Residue replacements in a minibinder against osmotically-inducible lipoprotein E

The target is osmotically-inducible lipoprotein E from Enterobacterales, and the binder is a minibinder of 74 residues.

Target sequence: MRYTPFIIVPLLSACSFSFMKFDNDPLVQATYATNATKSSVIAAGGKPDSEMNVPEINGTCINYTLKKDAETMPFYVAFDENGNRKHYGYISCQQARAKGVFSQ

Starting binder sequence: DELEREVRRYIDLLKEAARKGKDKAEEERIVRIVARDLPSKARSERGKKILREALKDPELPPRYKSFLTYLLAQ

Backbone model:
Amino acid sequence: MRYTPFIIVPLLSACSFSFMKFDNDPLVQATYATNATKSSVIAAGGKPDSEMNVPEINGTCINYTLKKDAETMPFYVAFDENGNRKHYGYISCQQARAKGVFSQ
Amino acid sequence: DELEREVRRYIDLLKEAARKGKDKAEEERIVRIVARDLPSKARSERGKKILREALKDPELPPRYKSFLTYLLAQ
């Protein structure tokens, strides 16, 4: 707490701001495309930070760290066995699993 | 029960905003209300279950799904 720039954290109510701020990122836009695939997403975003298997959909999940104006935001994309995009959002693959995104 | 109805109502507002999407000012107004009020109501496991269901809804555009996914981690 001491000498931490705590005031700069505007209550993180900036979640609406976060979702608008990164909307134009090329990785995010490629993920939103109707027929996004693992290859098209990686072509737009480059090498992912990491990858994990997603047995629930017989597929994979890749992690990115988005950066804009000295802020960072996790962004994950999950794909089925054919490489078709299924899930995504402003969290990590690990958080998505922990929060039940890949379960019914 | 009342919490679940409230969370579903905010999801419905997002769907309505998406349906009316040509009016940017109206969309921004609705999104601001939802972003202000939904997070606190969706922190419970009951609320989060409804968010997970909404992630499967084809009427919800991807940008709103990315936001709802963020709320799951809160």

The structures described here, and the binding outcomes as well, are computed by a structure prediction model; none of them has been measured.

The first mutant carries Phe67Tyr, in helix 4 of the binder. It is predicted to bind better than the starting design, and it becomes the parent. Phe67 packs against Phe19 of the target, and Tyr67 does the same, so the aromatic contact survives the change. The replacement adds a hydroxyl to the ring, and the neighboring binder residue Ser66 gains a backbone-to-backbone hydrogen bond with target Tyr90. A plausible reading is that the ring still satisfies Phe19 while its new polar group is well tolerated here, although no contact made by the hydroxyl itself is seen.

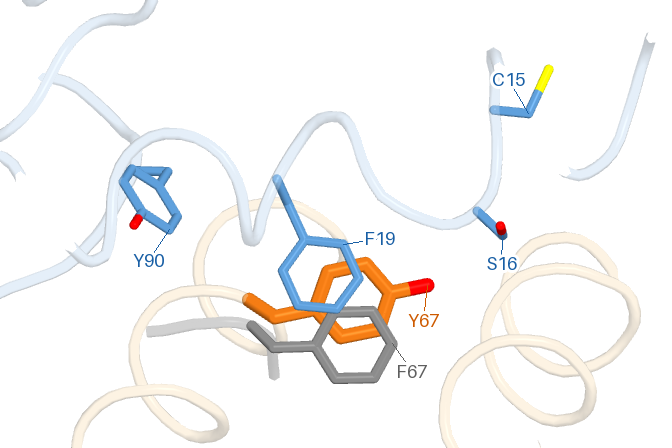
Close-up of Phe67Tyr, with the old side chain in gray, the new one in orange and target residues Cys15, Ser16, Phe19 and Tyr90 in blue. Dashes in these pictures mark polar contacts in a single prediction; only those that persist from model to model count as bonds in the text.

The next mutant replaces the neighboring residue, Ser66Asp, also in helix 4. Computed binding goes down by a large margin, and the parent stays as it is. In the parent, the Ser66 side chain hydrogen-bonds to target Tyr32, its backbone pairs with the backbone of Tyr90, and the residue also packs against Tyr90. With Asp66 the model no longer settles on a reliable placement of the binder, so there are no new contacts to compare. Aspartate is larger than serine and brings a negative charge, which probably suits this close-packed, tyrosine-lined spot poorly.

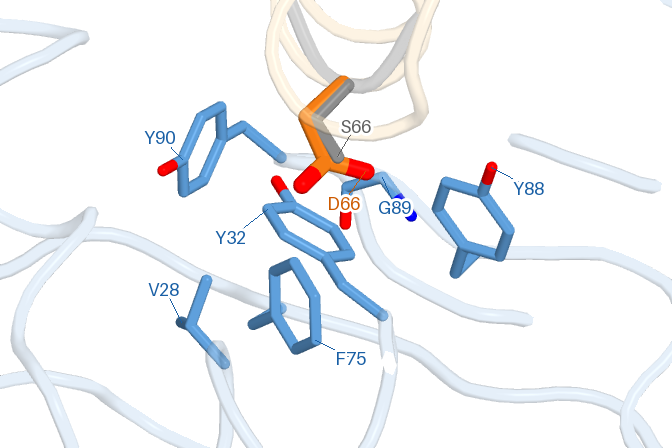
Close-up of Ser66Asp, with the variant laid onto the pose of the earlier design, alongside target residues Val28, Tyr32, Phe75, Tyr88, Gly89 and Tyr90.

Ser66Gly tests the same position by removing the side chain altogether. This mutant is also strongly disfavored by the calculation, and it is not carried forward. Gly66 keeps only marginal contact with target Tyr88, Gly89 and Tyr90, and the hydrogen bonds to Tyr32 and Tyr90 are gone. Elsewhere, the backbone of binder Pro62 gains a hydrogen bond to Tyr88, Lys65 packs on Tyr88 and Ala73 packs on Ile91, but Arg52 loses its hydrogen bond to the backbone of target Lys99. The likely reason for the drop is that glycine has no hydroxyl with which to replace serine's bond to Tyr32.

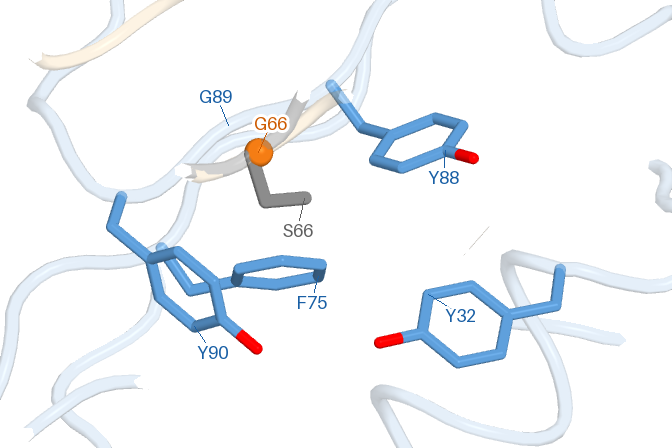
Close-up of Ser66Gly with target residues Tyr32, Phe75, Tyr88, Gly89 and Tyr90.

Two replacements come together in the following mutant: Leu38Arg in helix 2 and Ala73Thr near the end of helix 4. The pair is expected to be a weaker binder than the parent, which is kept. Position 38 has no lasting contact with the target either before or after the change. Ala73 sits lightly against target Ile91, Gln95 and Lys99, whereas Thr73 packs more firmly on Ile91 and Lys99. At the same time, the backbone hydrogen bond between Ser66 and Tyr90 disappears. Its loss may contribute to the result, but the two replacements are not separated, so neither can be blamed.

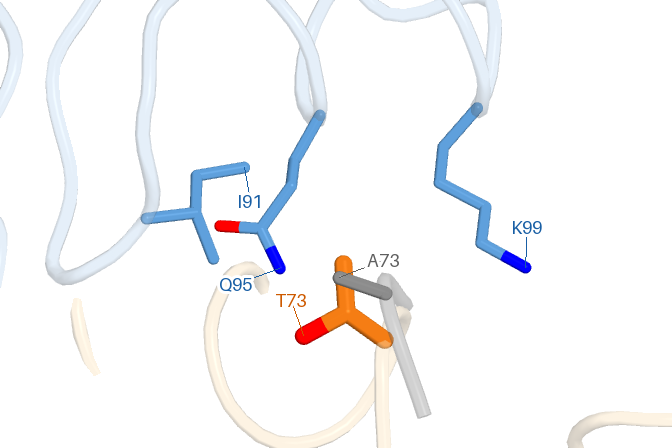
Close-up of Ala73Thr with target residues Ile91, Gln95 and Lys99.

Another double mutant combines Leu51Ile in helix 3 with Arg63Lys in helix 4. It is predicted to bind better, and both replacements pass into the new parent. Residue 51 does not touch the target in either form. Arg63 packs against target Asp23 and Tyr32, and Lys63 packs against the same two residues. A positive charge therefore stays close to the negative charge of Asp23, which is sensible chemistry but does not account for a gain. The listed contacts leave the improvement unexplained, and it cannot be assigned to one replacement or the other.

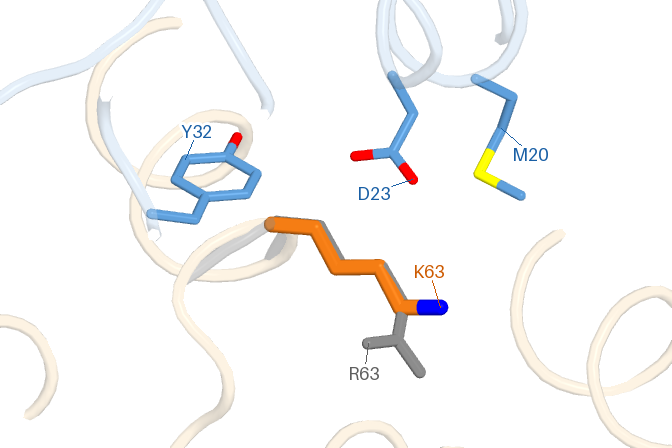
Close-up of Arg63Lys with target residues Met20, Asp23 and Tyr32.

Leu72Tyr changes a residue close to the end of helix 4. The mutant is favored by the calculation and replaces its parent. Leu72 packs on target Lys99 alone, while Tyr72 reaches both Lys99 and Val101. Around it the interface shifts: Arg52 gives up its hydrogen bond to the backbone of Lys99 and packs on Gln104 instead, Ala73 gains packing on Ile91, and Thr69 loses a hydrogen bond to the backbone of Tyr90. The larger aromatic side chain probably pays for these losses by covering more of the target surface around Lys99 and Val101.

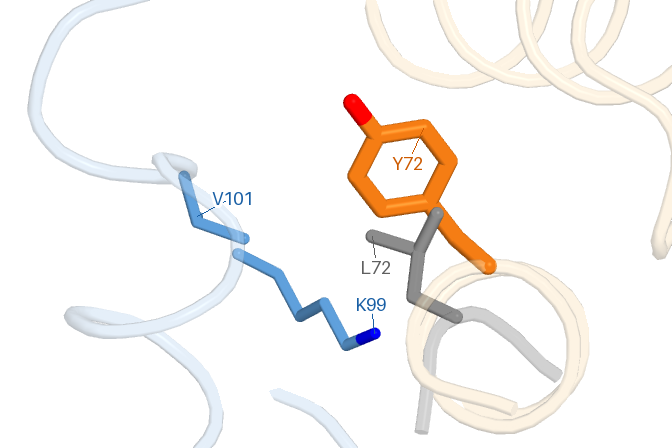
Close-up of Leu72Tyr with target residues Lys99 and Val101.

The next mutant joins Tyr67Val and Thr69Met, two positions on helix 4. Its predicted affinity is essentially unchanged, so the parent is retained. Val67 still packs on target Phe19 and adds Tyr90; Met69 keeps Gly89 and Ile91 and extends to Tyr76 and Val101. Lys63 and Tyr64 also pick up contact with Met20, while Tyr72 loses Val101. The extra nonpolar contacts bring no predicted benefit, perhaps because Met69 takes over the Val101 surface that Tyr72 covered. As the replacements are made together, one could be masking the effect of the other.

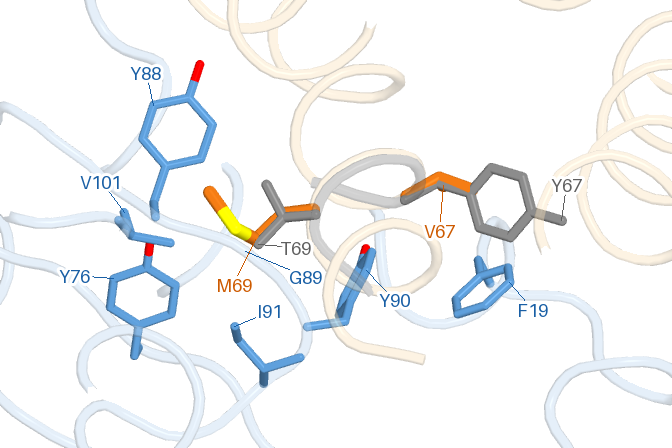
Close-up of Tyr67Val and Thr69Met with target residues Phe19, Tyr76, Tyr88, Gly89, Tyr90, Ile91 and Val101.

Pro62Ile and Thr69Trp are then combined, both in helix 4. The mutant is expected to have greatly reduced affinity, and the parent stands. Before the change, Pro62 packs on target Tyr32 and Tyr88, and Thr69 packs on Gly89 and Ile91. Afterwards the model gives no dependable arrangement of the two chains, so the fate of those contacts cannot be read. Tryptophan is far bulkier than threonine and may not fit against Gly89 and Ile91, but the result belongs to the pair and does not show which replacement does the damage.

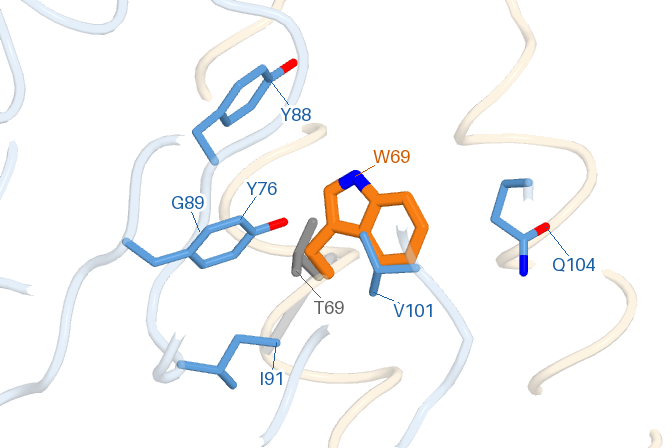
Close-up of Thr69Trp with target residues Tyr76, Tyr88, Gly89, Ile91, Val101 and Gln104.

Ala73Trp puts the largest side chain in place of one of the smallest, by itself this time. It is predicted to bind far worse than the parent and is dropped. Ala73 packs on target Ile91; Trp73 keeps that contact and adds Lys99. The cost appears next door, where Arg52 loses its packing on Gln104 and Tyr72 loses Val101. The bulk of the indole probably crowds its neighbors, so that a gain at one residue is outweighed by losses around it.

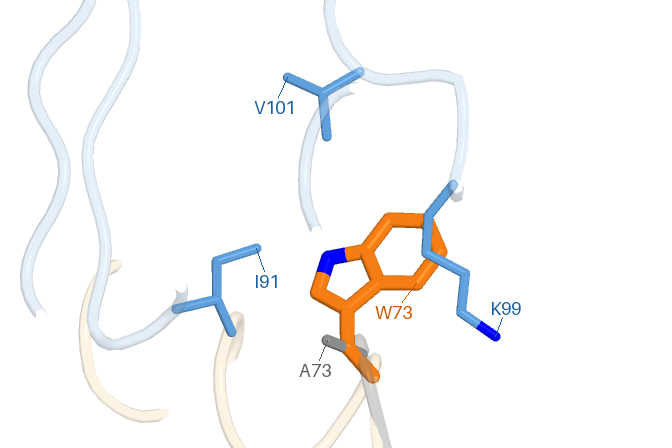
Close-up of Ala73Trp with target residues Ile91, Lys99 and Val101.

Glu27Met in helix 2 and Lys63Trp in helix 4 are tried together. Computed binding falls sharply, and neither replacement is kept. Glu27 packs on target Met20, but Met27 has no steady contact. Lys63 touches Asp23 and Tyr32, while Trp63 holds only Tyr32. Binder Lys24 forms a salt bridge with Asp23, yet Tyr72 loses Val101, Arg52 loses Gln104 and Ala73 loses Ile91. Removing the lysine takes a positive charge away from beside Asp23, which may be part of the problem even with Lys24 stepping in; the share of each replacement remains unknown.

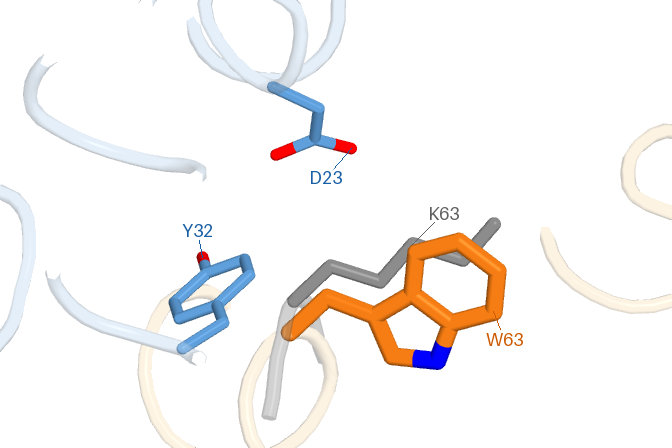
Close-up of Lys63Trp with target residues Asp23 and Tyr32.

Lys63Val examines that position in isolation. The mutant is disfavored by the calculation, though less severely than the preceding pair, and Lys63 remains in the parent. Val63 still packs on target Asp23 and gains Phe19, but it no longer reaches Tyr32. Ser66 adds packing on Gly89. Valine is shorter than lysine and uncharged, so it offers Asp23 no favorable charge, and this is the likely reason for the weaker prediction.

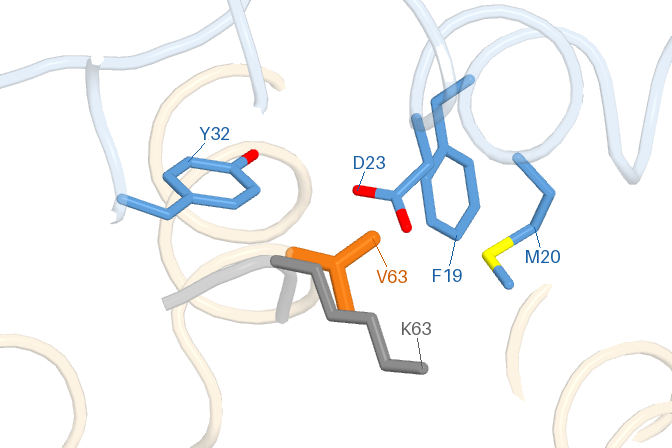
Close-up of Lys63Val with target residues Phe19, Met20, Asp23 and Tyr32.

Tyr64Phe removes a single hydroxyl from helix 4. The calculation sees practically no difference between this mutant and the parent, which is therefore left unchanged. Both Tyr64 and Phe64 pack on target Phe19, and no other contact shifts. The aromatic ring appears to supply what matters at this position, with the hydroxyl contributing little.

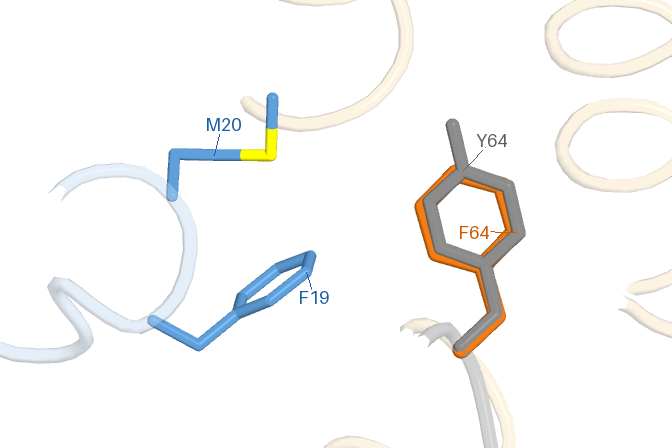
Close-up of Tyr64Phe with target residues Phe19 and Met20.

Val31Glu turns a nonpolar residue of helix 2 into a charged one. Predicted binding again stays about level, and the parent keeps its valine. Val31 packs on target Phe19 and Met20; Glu31 retains Met20 but gives up Phe19. Losing that nonpolar contact might be expected to hurt, but the prediction barely responds, which suggests that this position carries little of the computed binding.

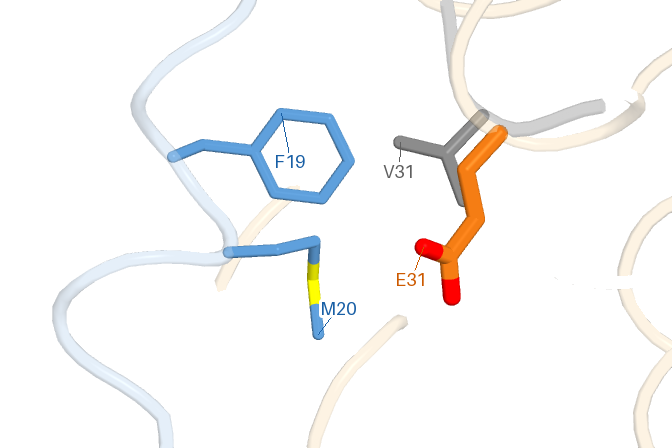
Close-up of Val31Glu with target residues Phe19 and Met20.

Lys63Leu and Thr69Met are introduced together in helix 4. This mutant is expected to be a weaker binder, and the parent is not replaced. Leu63 packs on target Phe19 and Asp23 but loses Tyr32, the same exchange seen with Val63. Met69 keeps Gly89 and Ile91 and adds Val101. The loss of lysine's charge beside Asp23 is a reasonable suspect, since valine alone at position 63 also lowers the prediction, but a contribution from Met69 cannot be excluded.

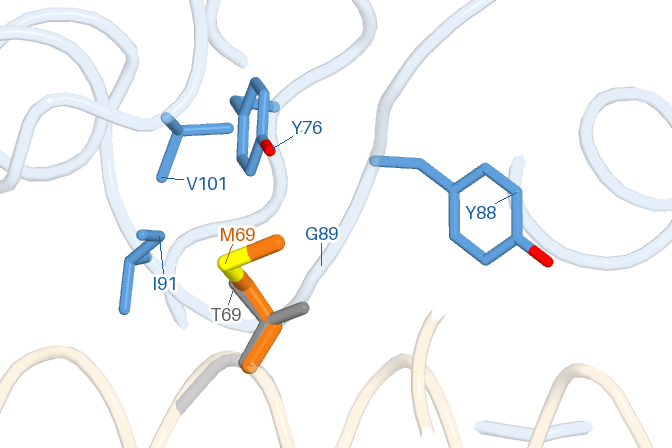
Close-up of Thr69Met with target residues Tyr76, Tyr88, Gly89, Ile91 and Val101.

Pro62Val is a lone replacement in helix 4. It is predicted to bind far worse, and Pro62 is retained. The contacts give little warning of this: Val62 packs on target Tyr32 and Tyr88 exactly as Pro62 does, and binder Tyr70 even gains packing on Tyr90. The size of the drop is not explained by what the two side chains touch.

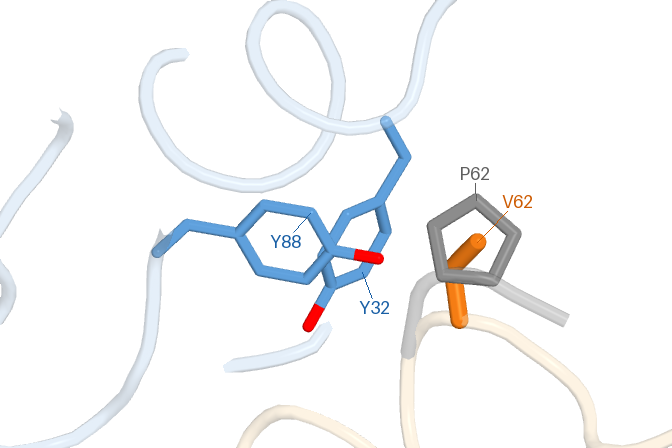
Close-up of Pro62Val with target residues Tyr32 and Tyr88.

The last mutant pairs Ala35His in helix 2 with Tyr67Ile in helix 4. Its computed binding goes down steeply, and the parent survives. Ala35 makes slight contact with target Phe17, and His35 makes equally slight contact with Phe19. Ile67 still packs on Phe19. Tyr70 gains Phe19 and Tyr90, and the Tyr72 side chain gains a hydrogen bond to the backbone of Lys99 but loses Val101. Histidine is larger and more polar than alanine and may sit poorly at position 35, but the pair leaves this open, as it does the role of Ile67.

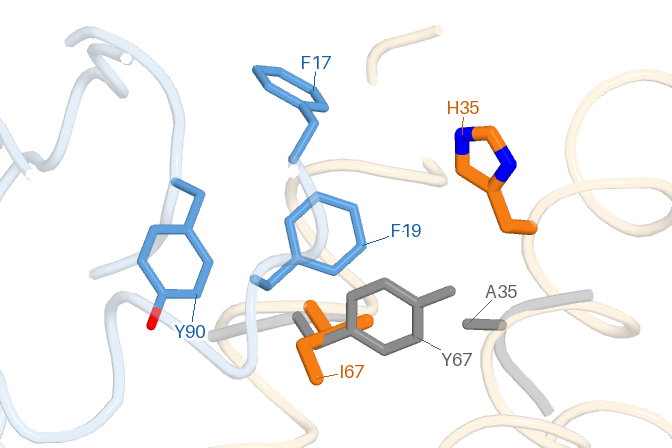
Close-up of Tyr67Ile and Ala35His with target residues Phe17, Phe19 and Tyr90.

The best design overall is thus the parent formed by Leu72Tyr, which also carries Phe67Tyr, Leu51Ile and Arg63Lys. It is predicted to bind far better than the starting design.

Final binder sequence: DELEREVRRYIDLLKEAARKGKDKAEEERIVRIVARDLPSKARSERGKKIIREALKDPELPPKYKSYLTYLYAQ

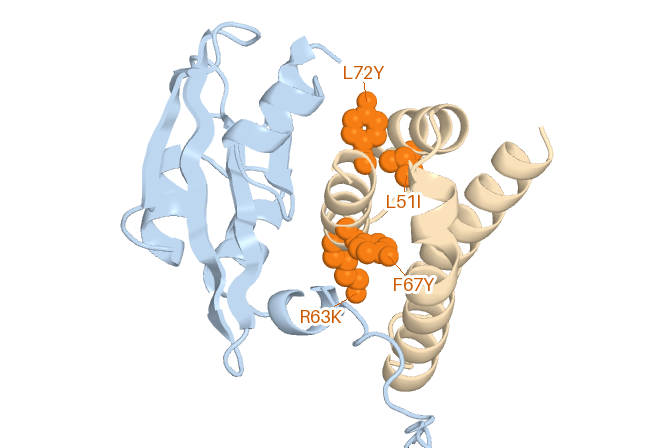
The whole final complex, with the target in pale blue, the binder in pale orange and the side chains that differ from the starting design as orange spheres.

Taken together, the predictions favor a binder that lays helix 4 across this target and matches each position to its surroundings. Position 66 wants serine, small but able to hydrogen-bond to target Tyr32; both aspartate and glycine are costly. Position 62 wants proline against Tyr32 and Tyr88, even though valine makes the same contacts. Position 63 favors a long, positively charged side chain near Asp23 and Tyr32, and nonpolar replacements there are best avoided. Position 72 favors tyrosine over leucine, spanning Lys99 and Val101.

Against Phe19, tyrosine is preferred to phenylalanine at position 67, while either serves at position 64. Position 73 should stay small beside Ile91: tryptophan is clearly harmful, and threonine is doubtful because it is tested only alongside another change. Threonine is the safe choice at position 69, where methionine gives mixed results in pairs and tryptophan appears only in a failing one. Position 31 tolerates either valine or glutamate. The broader lesson is that added contacts do not guarantee stronger predicted binding, especially when a bulky side chain disturbs its neighbors.